The starting design was an 80-residue minibinder with three helices, set against a four-helix bundle protein from an archaeon. All structures and outcomes described here were computed, and none has been verified by measurement.

Target sequence: MQDFKSLLIWKKSFELNKKIYKITKHFPEEEIYGLTSQIRRSSISISSNIAEGCGRKTNKDFSNFLHNSFGSLKELECQILISESLNYISKEELEKIQTEISELTAMIIGLIKKITRTSNS

Starting binder sequence: DDDDDHAAAAYDEEEIDEELEALEEMLEDVREEQKEVAKRLKEGGLSPRERREFDDAAEEFAELRLELRREVAFVRRLRD

A model of the two together, with the target as the first chain:
């Protein structure tokens, strides 16, 4: 069973997922099997790994899923940079999404550190 | 930190319904894309490169569908 903080992180990641899904709806049609599907998969993987980790019994397993979420955040950031370079999103949109990614990254790293310290004690 | 039960209740029924609706919309889109990929693979006339691209897309959509279904299960458990 996981605490309230992991639910807050999950909720924040899902709000990001909804933003990403909406933004990519107006990407060019030729990207449906390319960048659009890749971005949506990276975005959903962030929240799904948090959710999967919440169901795990050990802090070690939970931490592993949180590391996977962190990796997906890095993938998403790279893909959003590509999207801006192709003019699919504005620089303003890129900066807003980067801020959300940075906030989620800090929250996930903080949770990993908390879980790791609790295990060692 | 039983105090945070009310924040879990901040996932009230309306918020849960909105999240389920968003997930169902995503699932319907994936289902439509899966049908189109399957249709293209069945029709034939694809170069070996094109066939590989559609095979890769089919796998991508199958994985995305599985992840989305896991999210639905998680969101439904928030009600319980």
């Amino acid at each position: 069973m996981q605490d309230f903080k992991s639910l807050l992180i999950w909720k924040k990641s899902f709000e990001l997922n909804k933003k990403i899904y909406k933004i990519t709806k107006h990407f060019p049609e030729e990207e449906i099997y390319g960048l659009t599907s890749q971005i949506r998969r990276s975005s959903i993987s962030i929240s799904s790994n948090i959710a999967e980790g919440c169901g795990r019994k050990t802090n070690k397993d939970f931490s592993n899923f949180l590391h996977n979420s962190f990796g997906s955040l890095k993938e998403l950031e790279c893909q959003i940079l590509i999207s801006e370079s192709l003019n699919y999103i504005s620089k303003e949109e890129l900066e807003k999404i980067q801020t959300e990614i940075s906030e989620l990254t800090a929250m996930i790293i903080g949770l990993i550190k908390k879980i790791t310290r609790t295990s060692n004690s | 930190d039983d105090d945070d039960d009310h924040a879990a209740a901040a996932y009230d029924e309306e918020e849960i319904d909105e999240e389920l609706e968003a997930l169902e919309e995503m699932l319907e889109d994936v289902r439509e894309e899966q049908k189109e990929v399957a249709k293209r693979l069945k029709e034939g006339g694809l170069s070996p490169r094109e066939r590989r691209e559609f095979d890769d897309a089919a796998e991508e959509f199958a994985e995305l569908r599985l992840e989305l279904r896991r999210e639905v299960a998680f969101v439904r458990r928030l009600r319980d």

The binder lay on the target along its second and third helices. At one end, its Val37, Phe54, Ala57 and Phe61 gathered around Tyr33 in a target loop. In the middle, its Leu64 and Leu68 rested on target Ile44, while its Glu60 and Glu63 paired with target Arg41. At the other end, binder Phe74 and Val75 met target Trp10.

The first candidate, E15K, was predicted to be neither a gain nor a loss relative to the starting design, which served as the baseline. Binder Glu15, in the second helix, had formed a salt bridge with target Lys11, which the new lysine only grazed. A like-charge encounter between binder Glu19 and the target's own Glu15 also disappeared, possibly offsetting the loss.

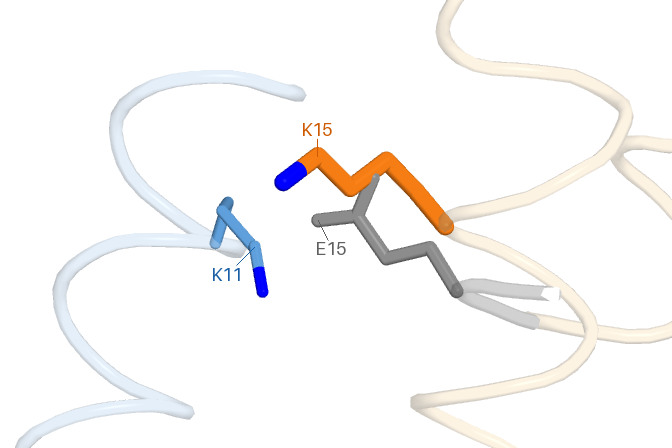
E15K beside target Lys11, with the old side chain in gray, the new one in orange and the target in blue. Dashes in these pictures mark polar contacts in a single prediction; a bond that most other predictions lack is treated as absent in the text.

Predicted binding deteriorated after M26D. Binder Met26, midway along the second helix, had packed against target Tyr21, and with aspartate there the complex had no reliable pose. A short, charged side chain is probably a poor substitute for a flexible, nonpolar one against an aromatic ring.

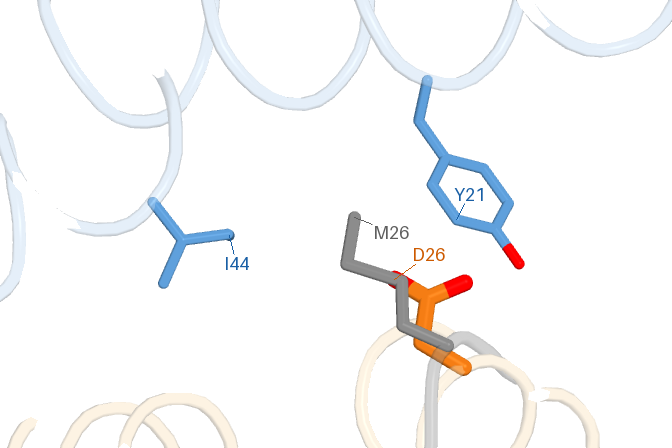
M26D laid onto the earlier design's pose, with target Tyr21 and Ile44.

The D29L variant was expected to engage the target less strongly than the baseline did. Binder Asp29, one turn farther along, had only brushed target Tyr21, and the leucine variant could not be placed with confidence. So faint a starting contact does not explain the decline.

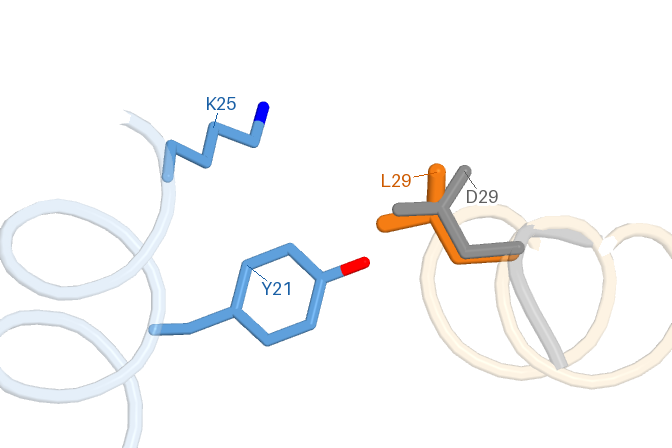
D29L laid onto the earlier design's pose, near target Tyr21 and Lys25.

With D4N, predicted affinity was retained. Position 4 lay in the binder's N-terminal loop, where neither aspartate nor its neutral counterpart made lasting contact with the target.

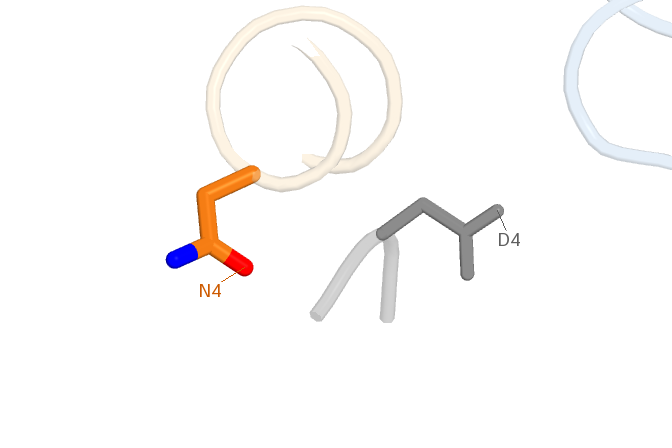
D4N, with the old binder laid onto the new pose and no target residue close enough to draw.

A7T, in the binder's first helix, essentially left computed binding as it was. Neither alanine nor the larger threonine held a contact with the target. Binder Asp29 settled against target Tyr21 in this model, without evident benefit.

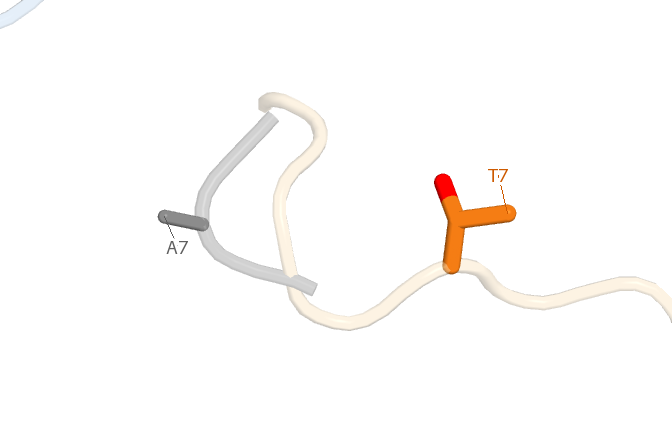
A7T, with the old binder laid onto the new pose and no target residue nearby.

In terms of predicted binding, D4A was neither an advance nor a setback. Alanine, like the aspartate it replaced, had no steady partner on the target. Elsewhere, binder Asp29 gained packing on target Tyr21, while binder Ala22 lost its hold on target Lys18.

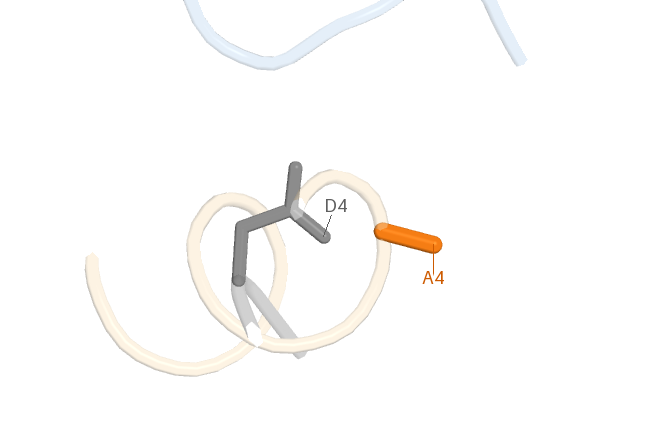
D4A, with the old binder laid onto the new pose and no target residue in range.

Modelled binding worsened after L23N. Binder Leu23, in the second helix, had packed on target Phe14, and the asparagine variant yielded no dependable pose. Although similar to leucine in size, asparagine carries an amide that seeks hydrogen bonds, a need a phenyl ring would be unlikely to meet.

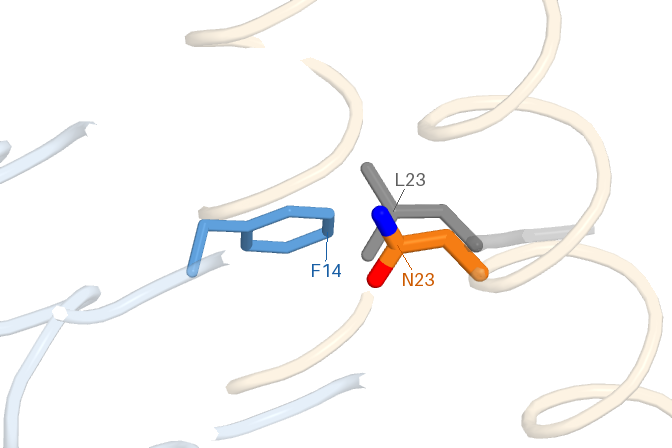
L23N next to target Phe14.

The L23M variant was predicted to bind about as strongly as the baseline. Methionine kept the contact with target Phe14 and also reached Trp10. Taken with the asparagine result, this suggested that nonpolar character mattered more at position 23 than exact shape.

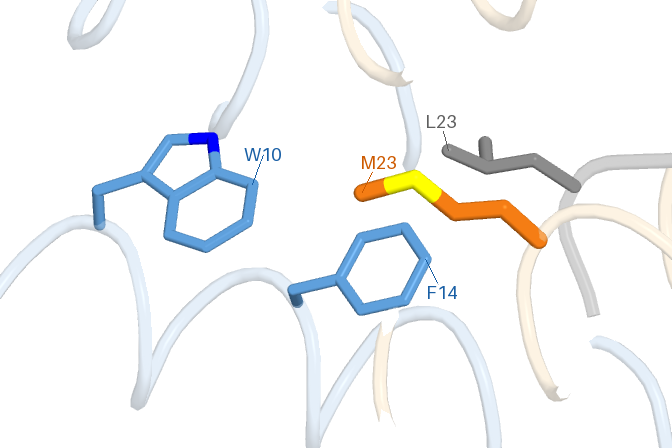
L23M with target Trp10 and Phe14.

Predicted affinity diminished with E71R. Binder Glu71, in the third helix, had hydrogen-bonded to target Trp10, Ser47 and the backbone of Ser48, and had packed against both serines. Arginine left the binding pose uncertain. Its bulky, positive head cannot accept hydrogen bonds as a carboxylate does, and may have been hard to accommodate there.

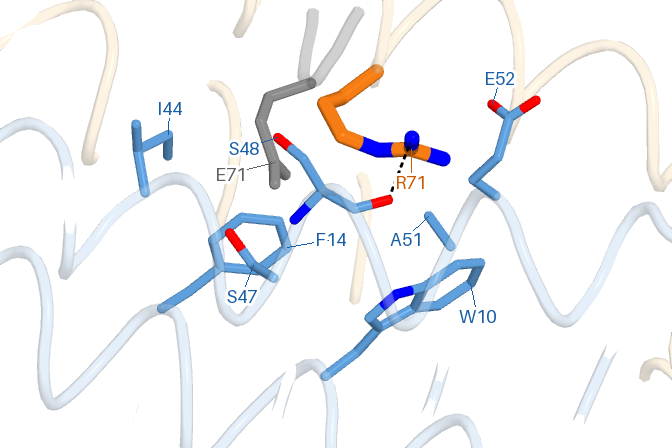
E71R among target residues including Trp10, Phe14, Ile44, Ser47 and Ser48.

E63D made little difference to expected binding. At this third-helix position, the shorter aspartate preserved the salt bridge to target Arg41 and also packed against it, while binder Asp29 again leaned on target Tyr21. Either acid appeared able to reach the arginine.

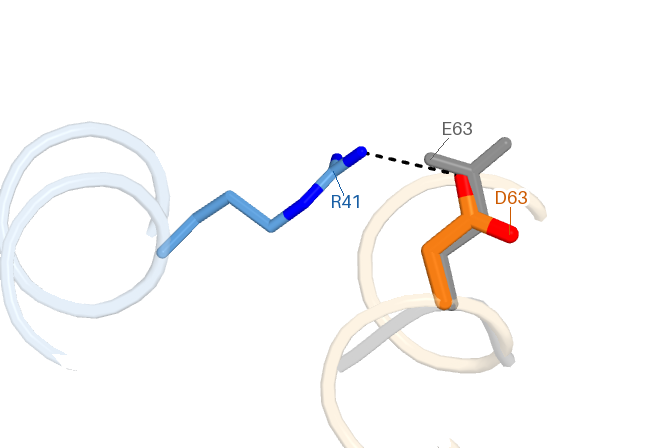
E63D beside target Arg41.

For predicted binding, E25S was neither better nor worse than the baseline. Binder Glu25, in the second helix, had formed a salt bridge with target Lys25, whereas serine made no persistent contact. Ion pairs exposed to water often contribute little, which may have been the case here.

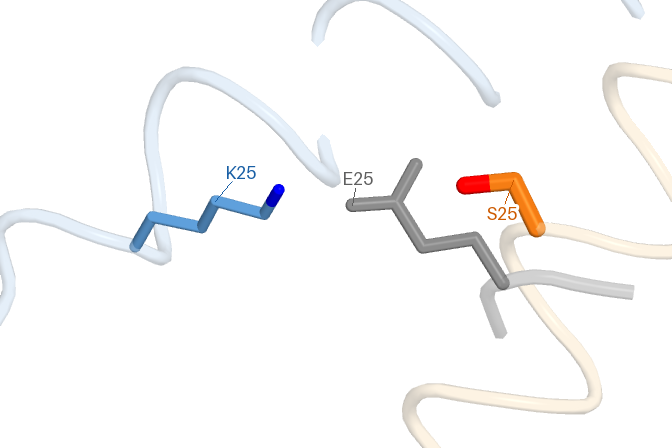
E25S near target Lys25.

Computed binding remained comparable after E19P. Proline kept the packing that binder Glu19 had made on target Trp10 and Phe14, and removed its charge from beside target Glu15. The neighbouring binder Glu18 took over that repulsion but gained a salt bridge to target Lys18. Proline often disrupts helices, and its position early in the second helix may have made it tolerable. None of the mutations so far was carried forward.

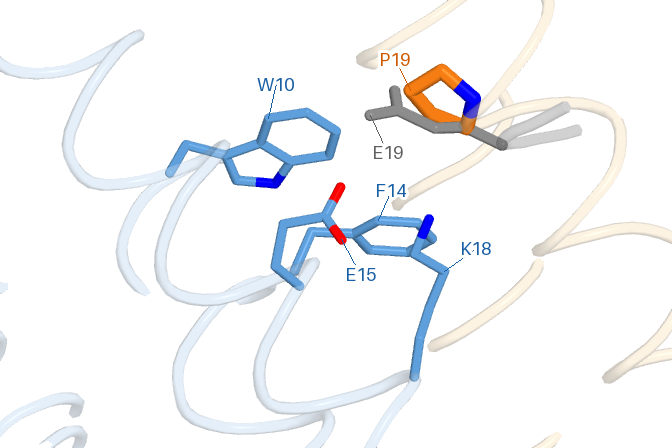
E19P with target Trp10, Phe14, Glu15 and Lys18.

The E71M variant was predicted to engage the target far more strongly than the baseline did. Methionine gave up the glutamate's hydrogen bonds but packed on target Trp10, Phe14 and Ile44 as well as Ser47 and Ser48. Binder Glu67 also gained packing on target Ser48, and binder Asp29 on target Tyr21.

The site therefore seemed to be a largely hydrophobic pocket. Burying a charge means stripping away its water, a cost that glutamate's hydrogen bonds probably repaid only in part and that arginine would also have faced. Methionine could fill the space without that penalty. E71M became the new baseline.

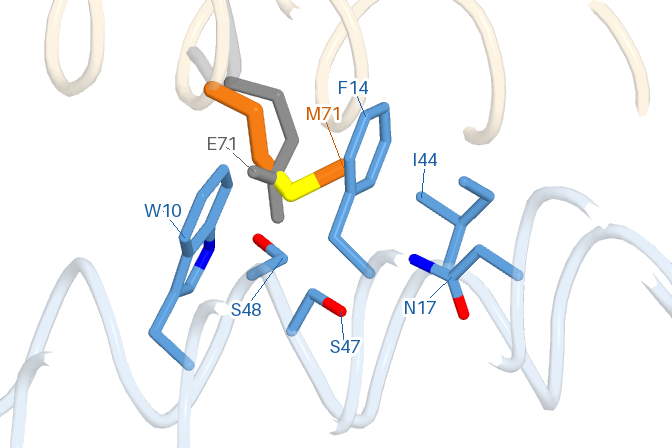
E71M surrounded by target Trp10, Phe14, Asn17, Ile44, Ser47 and Ser48.

Adding E36F to this baseline lowered predicted affinity. Binder Glu36, late in the second helix, had only skimmed target Tyr33, and phenylalanine packed against it. However, binder Phe61 lost its own contact with that tyrosine, and binder Asp29 lost both a hydrogen bond and packing with target Tyr21. Binder Met26 picked up target Asn17, but on balance the new ring appeared to displace more than it added. The mutation was not kept.

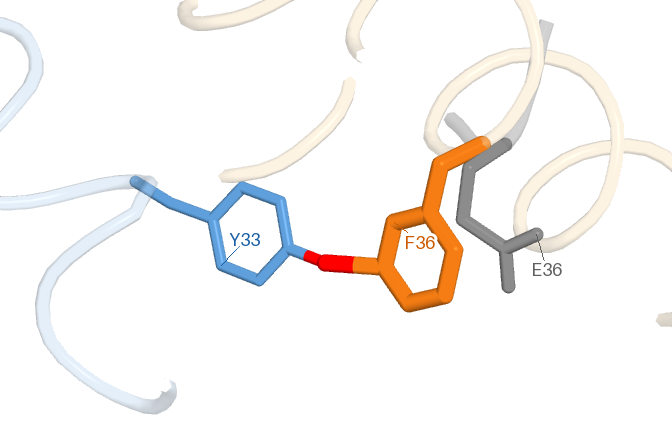
E36F against target Tyr33.

E33K, also added to the E71M baseline, boosted modelled binding. Binder Glu33, in the second helix, had been only loosely in touch with target Ile32 and Tyr33 in that design. Lysine packed on Ile32, presumably through its long hydrocarbon stem, and binder Asp29 gained a salt bridge with target Arg40. Reversing the charge one turn from Asp29 may have favored that pairing. The baseline became E33K/E71M.

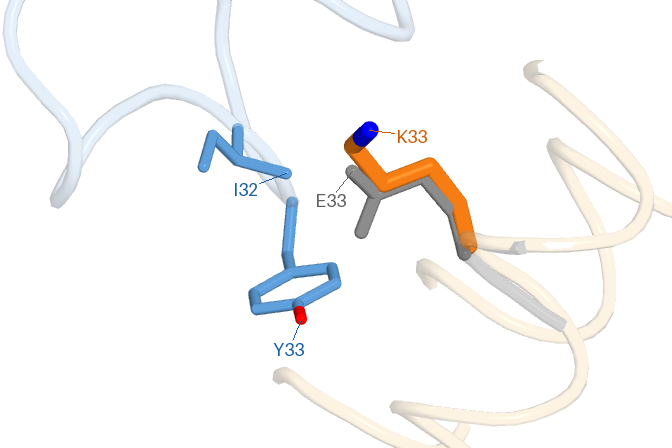
E33K with target Ile32 and Tyr33.

In terms of predicted binding, M26N was a large step backward from that baseline. Binder Met26 had spanned target Phe14, Lys18 and Tyr21, whereas asparagine reached only Tyr21. Binder Tyr11 and Leu78 also lost contact with target Leu7, and new hydrogen bonds from binder Glu67 to target Ser48 and the Ser45 backbone did not compensate. Since neutral asparagine and charged aspartate both fared poorly, the likely cause was the loss of a long nonpolar side chain. Met26 was retained.

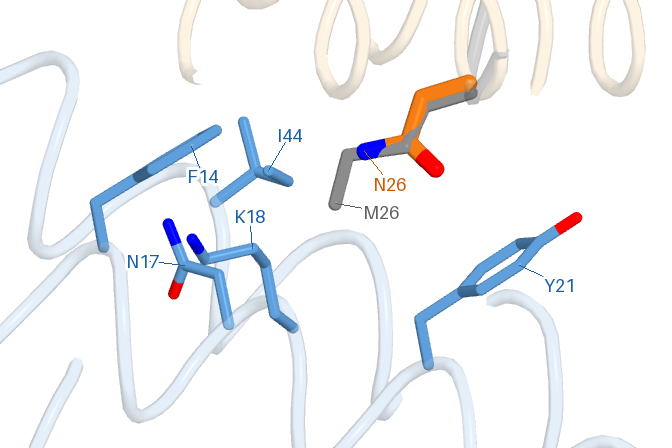
M26N among target Phe14, Asn17, Lys18, Tyr21 and Ile44.

The best design overall was E33K/E71M, which had a confidently modelled interface and was predicted to bind far better than the starting design.

Final binder sequence: DDDDDHAAAAYDEEEIDEELEALEEMLEDVREKQKEVAKRLKEGGLSPRERREFDDAAEEFAELRLELRRMVAFVRRLRD

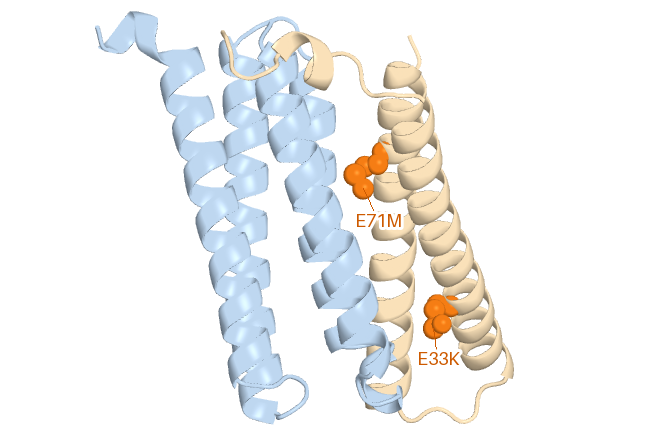
The final complex, with the target in pale blue, the binder in pale orange and the E33K and E71M side chains as orange spheres.

Against this target, the predictions favor nonpolar coverage of the surface formed by its Trp10, Phe14, Tyr21 and Ile44. On the binder, that means methionine at position 71, methionine at 26, and leucine or methionine at 23. Binder Leu64, Leu68, Phe74 and Val75 extended this packing, and Val37, Phe54, Ala57 and Phe61 enclosed target Tyr33, although none of these was tested by mutation.

Around that core, the models favor lysine over glutamate at binder position 33, against target Ile32, and keeping Asp29, which in the final design paired with target Arg40. Either acid served at binder position 63, while positions 4, 7, 15, 19 and 25 tolerated the changes tried. The predictions argue against a charge at 71, short polar side chains at 23 or 26, leucine at 29, and a bulky ring at 36 that competes with existing packing on target Tyr33.